Minibinder mutations at the surface of a fungal ricin B lectin domain

A binder for this site has to cover a patch of mixed chemistry. Short strands display aliphatic and aromatic side chains among amides and positive charges, while a neighboring glycine-containing loop offers exposed backbone. The problem is to bury the greasy parts without leaving polar groups stripped of water and short of partners.

The target is a ricin B lectin domain-containing protein from Suillus subalutaceus, possibly just one domain of it. All structures here are predicted, and every outcome is computed from their interfaces rather than measured.

Target sequence: MQSGTYTIYNVSFSKQVIDLSGGGAIDGTPVIGYNYDTSINENQRWTVQVLAKEGDNQATVRLINNGTGTYMRAEPETLGAGVVGSHVATKWTLVKLEMGHYMIKGQQGELVCSLKNGGNSTQITLAALDDSDNRQLWTFNEE

Starting binder, 66 residues: MTKEEKFRKELSAIRKRIVESGNIDIDEFMKEGQLLIAKLAKNDEEDDVMQKIYDEELAKFKAAMQ

Here is the predicted structure of the unmutated complex.
């Protein structure tokens, strides 16, 4: 994974991308799954800032929304916690798997970003790591 | 010039442009500043330095709003 701007697709719901709800800049704005929409330019785009690499398959990153400059964050980092946009920076570990799939792992508790269903505006939440669950797997399409 | 000096110069220019525009939009400054850091900083050390510079420039931005 190299630093750059990406559209991030869910593997289980292949038309759903990570979206910042309504392009809101207020801390706590939900980070959601939403159908990819070519007319939505910025809030479905995320800048990956690579800060460190661990071997060939892990990178420590920040994820910054291109529409707002706010960070993808989960607080608290607990099972079921909602993912939001925030001005408080946080780190994620991108874990590369086979087929170009990634997990977006938090800093604590072996928790990963998961999209529970493919309905538009479903908030992304932290789930216990299970690399066989396609709802926890993502593909990063570089812009 | 160093990457740090380049960042400071570019960020100061962004602040001045927005402040002088007559529509002083702090969200625009915060967005442009953080995306610039994400583009330029390639490791934790550079990120820490640039975040500190960003905090300084944000304070100047807030002072111009008063």
């Amino acid at each position: 994974m190299q630093s750059g701007t990406y559209t991030i697709y869910n593997v289980s719901f292949s038309k759903q991308v990570i979206d910042l709800s309504g392009g809101g800049a207020i801390d706590g704005t939900p980070v959601i799954g939403y159908n990819y929409d070519t007319s939505i330019n910025e809030n479905q785009r995320w800048t990956v800032q690579v800060l460190a690499k661990e071997g060939d398959n892990q990178a420590t990153v920040r994820l910054i929304n291109n529409g707002t400059g706010t960070y993808m964050r989960a607080e608290p980092e607990t099972l079921g916690a909602g993912v939001v946009g925030s001005h408080v920076a946080t780190k994620w570990t991108l874990v590369k798997l086979e087929m170009g799939h990634y997990m977006i792992k938090g800093q604590q508790g072996e928790l990963v970003c998961s999209l529970k269903n493919g309905g538009n505006s479903t908030q992304i939440t932290l789930a216990a790591l299970d690399d066989s669950d396609n709802r926890q797997l993502w593909t990063f399409n570089e812009e | 010039m160093t990457k740090e000096e380049k960042f400071r110069k570019e960020l100061s220019a962004i602040r001045k442009r927005i402040v002088e525009s007559g529509n002083i939009d702090i969200d625009e400054f915060m967005k442009e500043g953080q995306l610039l850091i994400a583009k330029l900083a390639k490791n934790d050390e550079e990120d820490d330095v640039m975040q500190k510079i960003y905090d300084e420039e944000l304070a100047k931005f807030k002072a111009a709003m008063q």

In the starting model, the binder's second helix lays Met30 against target His87, Lys31 along target residues Gly67 to Gly69, Leu35 on target Ile64 and Asn66, and Ala38 on target Gln49. From the third helix, Asp44 pairs with target Lys91 and Asp47 with target Arg62. Binder Gln34 and Gln51 both hydrogen bond to target Tyr71. Each round mutates the binder's current lead, the best design so far.

Round 1 changes leucine 40 to methionine, and the variant scores above the starting design. Neither side chain makes steady contact with the target from this second-helix position. Elsewhere, binder Lys31 gains a hydrogen bond to the backbone of target Gly67, binder Ala38 reaches target Ile64, and binder Gln34 loses its bond to target Tyr71. Any benefit is probably indirect, perhaps a small shift in how the helix sits. Met40 is carried forward.

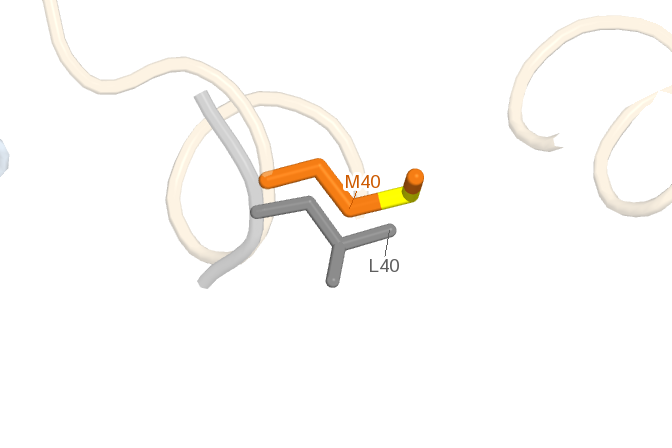
Leucine 40 to methionine, with the old side chain gray and the new one orange; target residues, blue in close-ups, are too distant to appear here. Dashes in these pictures mark polar contacts in a single prediction; the text counts only contacts that most of the models share.

Round 2, lysine 31 to arginine, scores far below the current lead. Arginine keeps the hydrogen bond to the target's Gly67 backbone and adds one to that of Asn66, though it stops packing against Gly67. Binder Gln34 regains its bond to target Tyr71, while binder Ala38 leaves target Ile64. These modest exchanges do not explain so large a drop.

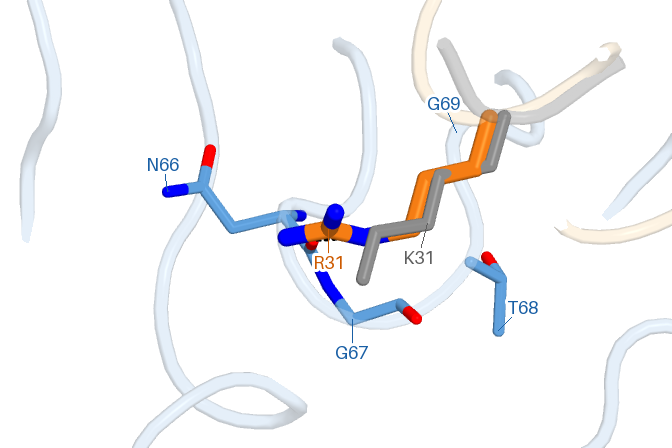
Lysine 31 to arginine, beside target Asn66, Gly67, Thr68 and Gly69.

Round 3 combines leucine 35 to methionine with alanine 41 to serine and scores far below the lead, with no reliable docking arrangement predicted. Leu35 had rested on target Ile64, and Ala41, in a binder loop, had hydrogen bonded through its backbone to target Gln49. A more flexible side chain may fit the isoleucine less snugly, or serine may disturb the loop; the two cannot be separated.

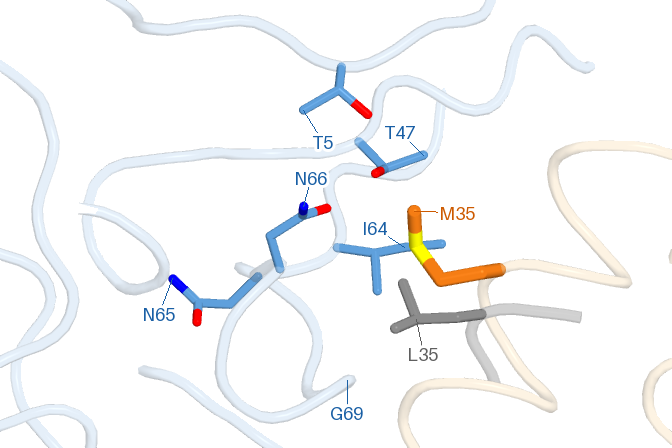
Leucine 35 to methionine, near target Thr47, Ile64 and Asn66.

In round 4, methionine 30 to arginine and glutamine 51 to methionine together score above the lead. Arg30 lies against target His87 as methionine did. Binder position 51 gives up its hydrogen bond to target Tyr71 and now only grazes that ring and target Ala89, and binder Ala38 loses touch with target Ile64. The contacts offer no clear reason for the gain, and neither mutation can claim it alone. Both enter the lead.

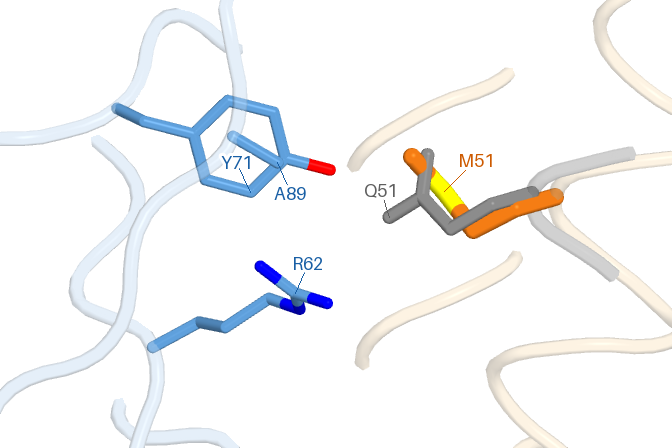
Glutamine 51 to methionine, with target Arg62, Tyr71 and Ala89.

Round 5 pairs glutamine 34 to aspartate with alanine 41 to leucine. It scores far below the lead, and the predicted placement becomes uncertain. Gln34 had packed against target Gly69 and Tyr71, where a shorter, charged side chain might be costly to bury. Leucine could also crowd the binder loop's backbone bond to target Gln49.

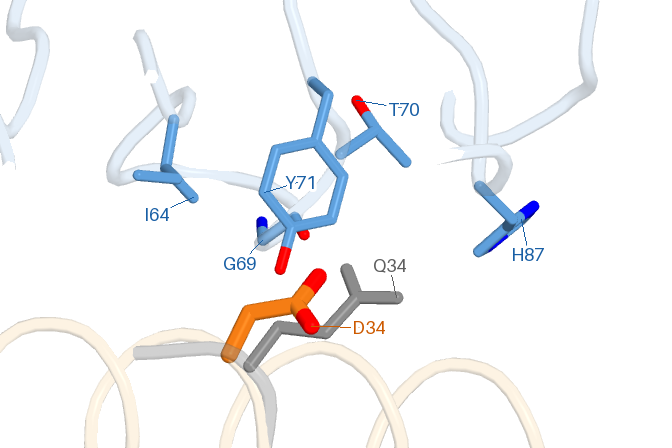
Glutamine 34 to aspartate, laid onto the earlier pose near target Gly69, Tyr71 and His87.

Round 6 takes lysine 31 to leucine and aspartate 47 to leucine, scoring far below the lead without a dependable pose. Lys31 had bonded to the target's Gly67 backbone. Asp47 had formed a salt bridge with target Arg62, hydrogen bonded to target Gln49 and packed against target Leu51. A leucine side chain can supply none of those polar interactions, so either loss could matter.

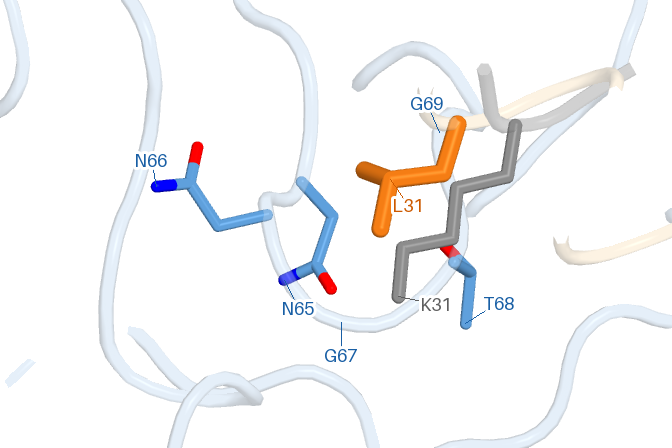
Lysine 31 to leucine, beside the target stretch from Asn65 to Gly69.

Round 7 tests aspartate 47 to asparagine alone, which also scores far below the lead and leaves the docking unresolved. Asparagine is nearly the same size and can still hydrogen bond, but it is neutral. This suggests that the negative charge facing target Arg62 is what anchors this part of the third helix.

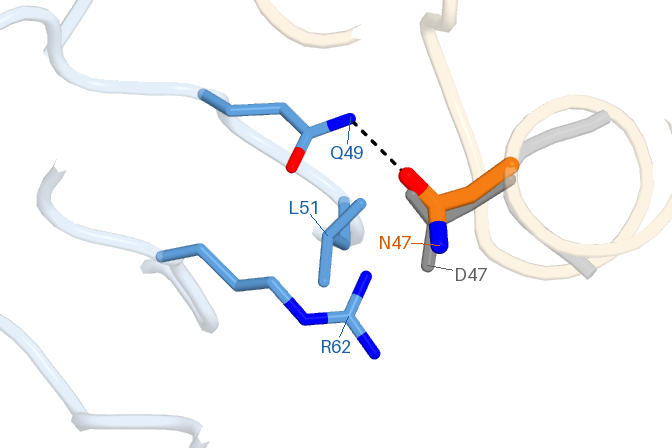
Aspartate 47 to asparagine, with target Gln49, Leu51 and Arg62.

In round 8, lysine 31 to threonine plus glutamine 34 to tyrosine scores far below the lead, and no trustworthy complex emerges. Threonine is probably too short to follow lysine along the target's Gly67 loop, and tyrosine may be too bulky for glutamine's place beside target Gly69 and Tyr71. Either could be responsible.

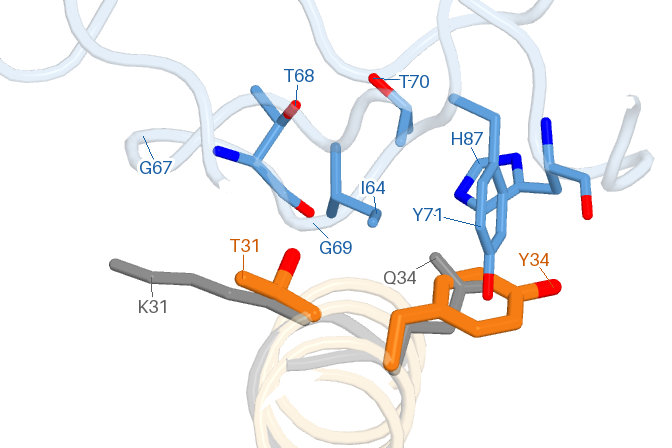
Glutamine 34 to tyrosine and lysine 31 to threonine, laid onto the earlier pose near target Gly67, Gly69 and Tyr71.

Round 9, aspartate 27 to serine with aspartate 44 to tyrosine, scores far below the lead. Binder position 27 loses its faint contact with target Ala25, Thr68 and His87. Tyr44 trades the salt bridge to target Lys91 for packing on target Leu51 and Ala52, and binder Leu35 picks up target Asn66. Added packing does not rescue a variant that sheds two negative charges, though which mutation does the harm is unclear.

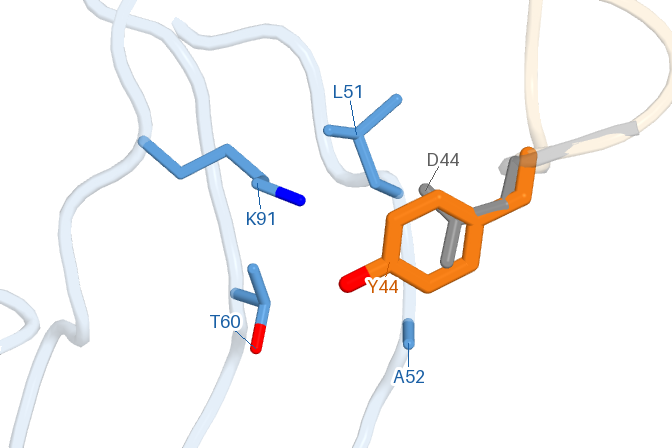
Aspartate 44 to tyrosine, near target Leu51, Ala52 and Lys91.

Round 10 changes glutamine 34 to histidine and valine 49 to alanine, and the pair scores far above the lead. Where glutamine only packed, His34 hydrogen bonds to the backbone of target Gly69 while lying against target Tyr71 and His87. A compact ring with polar nitrogens plausibly suits this meeting of aromatic side chains and exposed backbone. Binder position 49 has no steady target contact before or after, but binder Met51 now settles onto target Arg62 and Tyr71. Histidine offers the more direct explanation, although alanine may help the third helix seat itself. Both are kept.

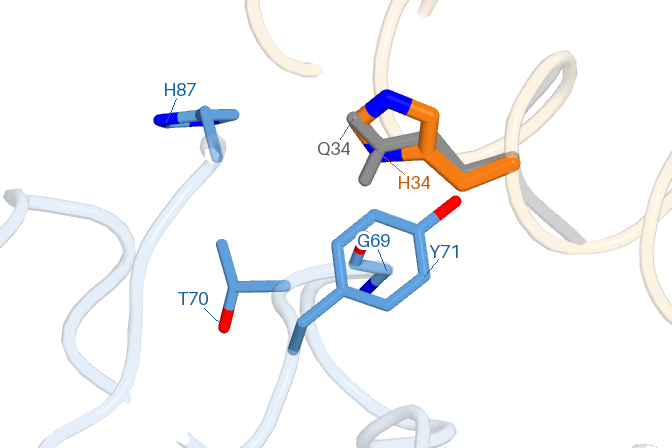
Glutamine 34 to histidine, with target Gly69, Tyr71 and His87.

Round 11 brings aspartate 27 to glutamate and alanine 38 to glutamate, scoring far below the new lead with no convincing pose. Asp27 had only brushed target Ala25 and His87, whereas Ala38 sat directly against target Gln49. A long, charged side chain in that close space is a plausible but untested cause.

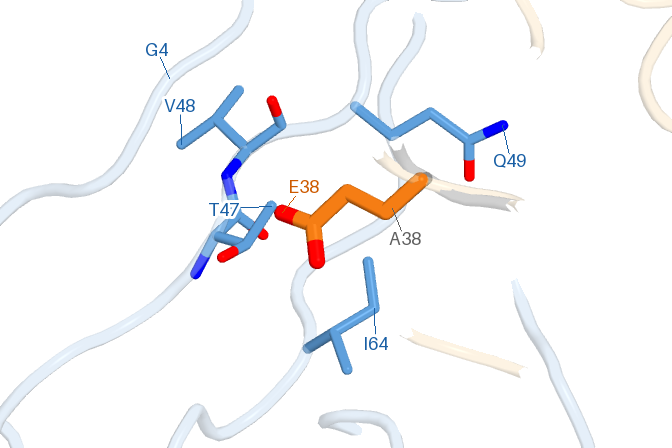
Alanine 38 to glutamate, laid onto the earlier pose near target Thr47, Gln49 and Ile64.

Round 12 joins aspartate 27 to arginine with isoleucine 37 to tyrosine. The variant scores far below the lead and cannot be placed with confidence. Both original residues were marginal contacts, Ile37 just reaching target Gln49, so lost interactions explain little. Charge reversal or added bulk may be responsible.

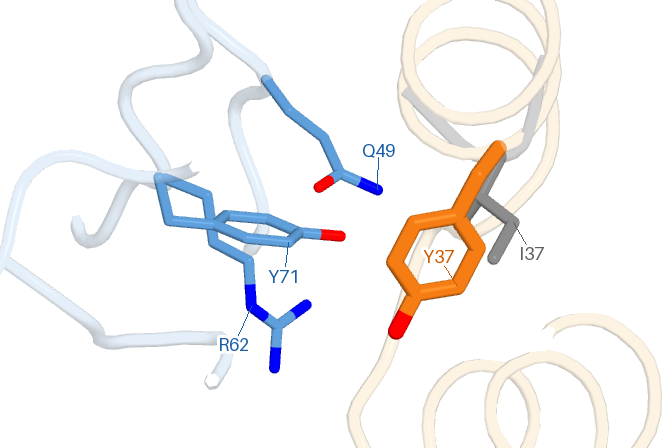
Isoleucine 37 to tyrosine, near target Gln49, Arg62 and Tyr71.

In round 13, lysine 42 to tyrosine and aspartate 47 to glutamine score far below the lead, again without settled docking. Lys42, in the binder loop, had only skimmed target Val50 and Leu51. Glutamine removes the charge facing target Arg62, as asparagine did, which could account for the result, though tyrosine may contribute.

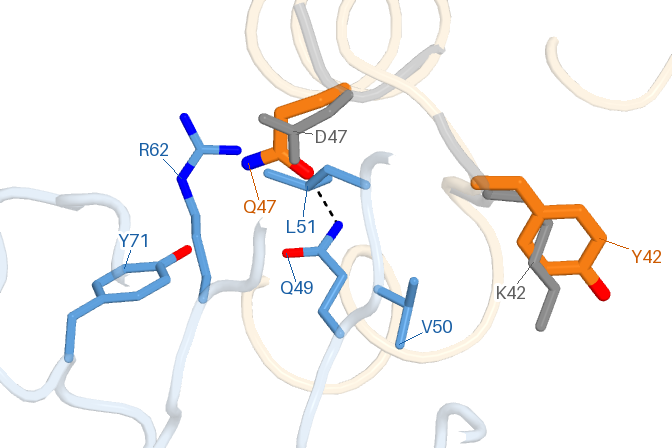
Aspartate 47 to glutamine and lysine 42 to tyrosine, with target Gln49, Val50, Leu51 and Arg62.

Round 14, arginine 30 to tyrosine with alanine 38 to asparagine, scores far below the lead and yields no credible placement. Tyrosine replaces a flexible chain on target His87 with a rigid ring, and asparagine enlarges the residue against target Gln49. As in round 11, crowding at binder position 38 is possible, but the second mutation clouds that reading.

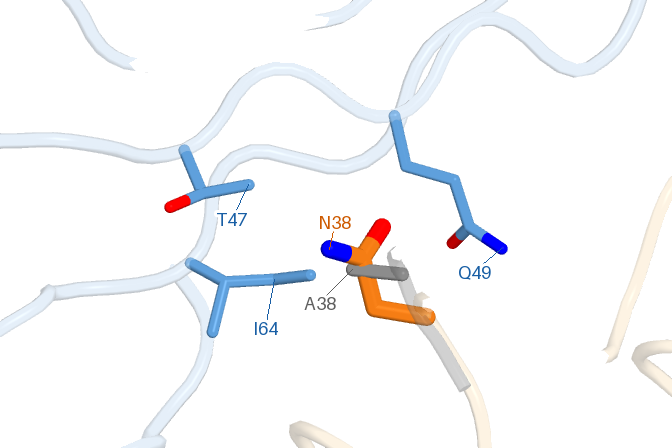
Alanine 38 to asparagine, near target Thr47, Gln49 and Ile64.

Round 15 changes aspartate 44 to threonine and scores about level with the lead, which stays in place. The salt bridge to target Lys91 disappears, leaving only light contact with that residue and target Leu51. The bridge thus seems dispensable here, so round 9's drop may owe more to tyrosine's bulk or to the mutation at binder position 27.

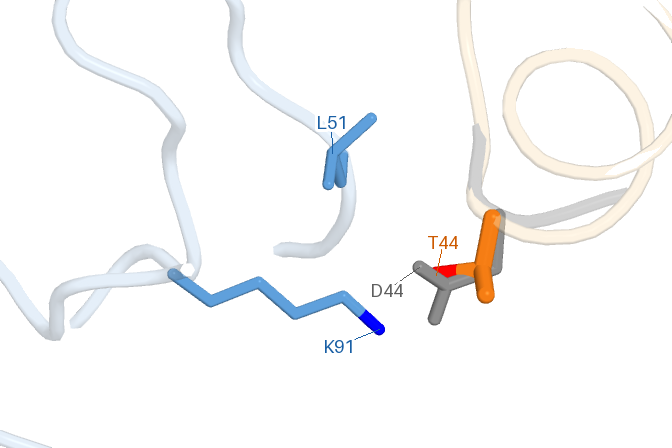
Aspartate 44 to threonine, with target Leu51 and Lys91.

Round 16 revisits lysine 31 to arginine, which this time scores roughly even with the lead and is not adopted. Arginine again bonds to the backbones of target Asn66 and Gly67 and packs on target Thr68 and Gly69. Since these contacts match round 2, the different outcome presumably reflects the intervening mutations or variability in the prediction.

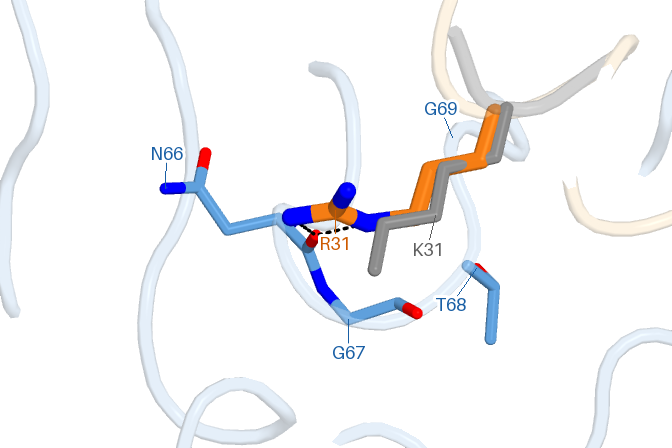
Lysine 31 to arginine, alongside target residues Asn66 to Gly69.

The best design overall comes from round 10 and carries Arg30, His34, Met40, Ala49 and Met51. It scores far above the start, with a confidently predicted interface.

Final binder: MTKEEKFRKELSAIRKRIVESGNIDIDEFRKEGHLLIAKMAKNDEEDDAMMKIYDEELAKFKAAMQ

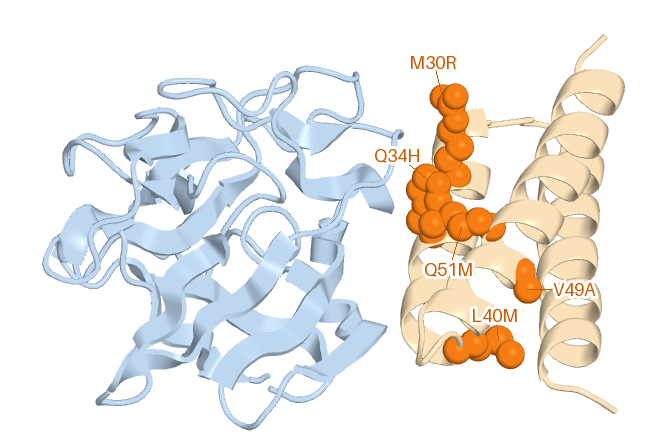
The whole final complex, with the target pale blue, the binder pale orange and side chains that differ from the start as orange spheres.

Against this target, the predictions most clearly favor aspartate at binder position 47, facing target Arg62 and Gln49; every variant with a neutral residue there loses its pose. They also favor a long, basic side chain at 31 along the target's Gly67 loop, with arginine showing no advantage over lysine. Paired mutations support histidine at 34 against target Gly69, Tyr71 and His87, methionine at 51 on target Arg62 and Tyr71, and arginine at 30 on target His87. More tentatively, the models favor keeping Leu35 on target Ile64 and small alanines at 38 and 41 beside target Gln49, while position 44 tolerates threonine. The changes to avoid are neutralizing binder Asp47 and, on weaker evidence, shortening binder Lys31 or adding bulk where the helices and their connecting loop approach the target's strands.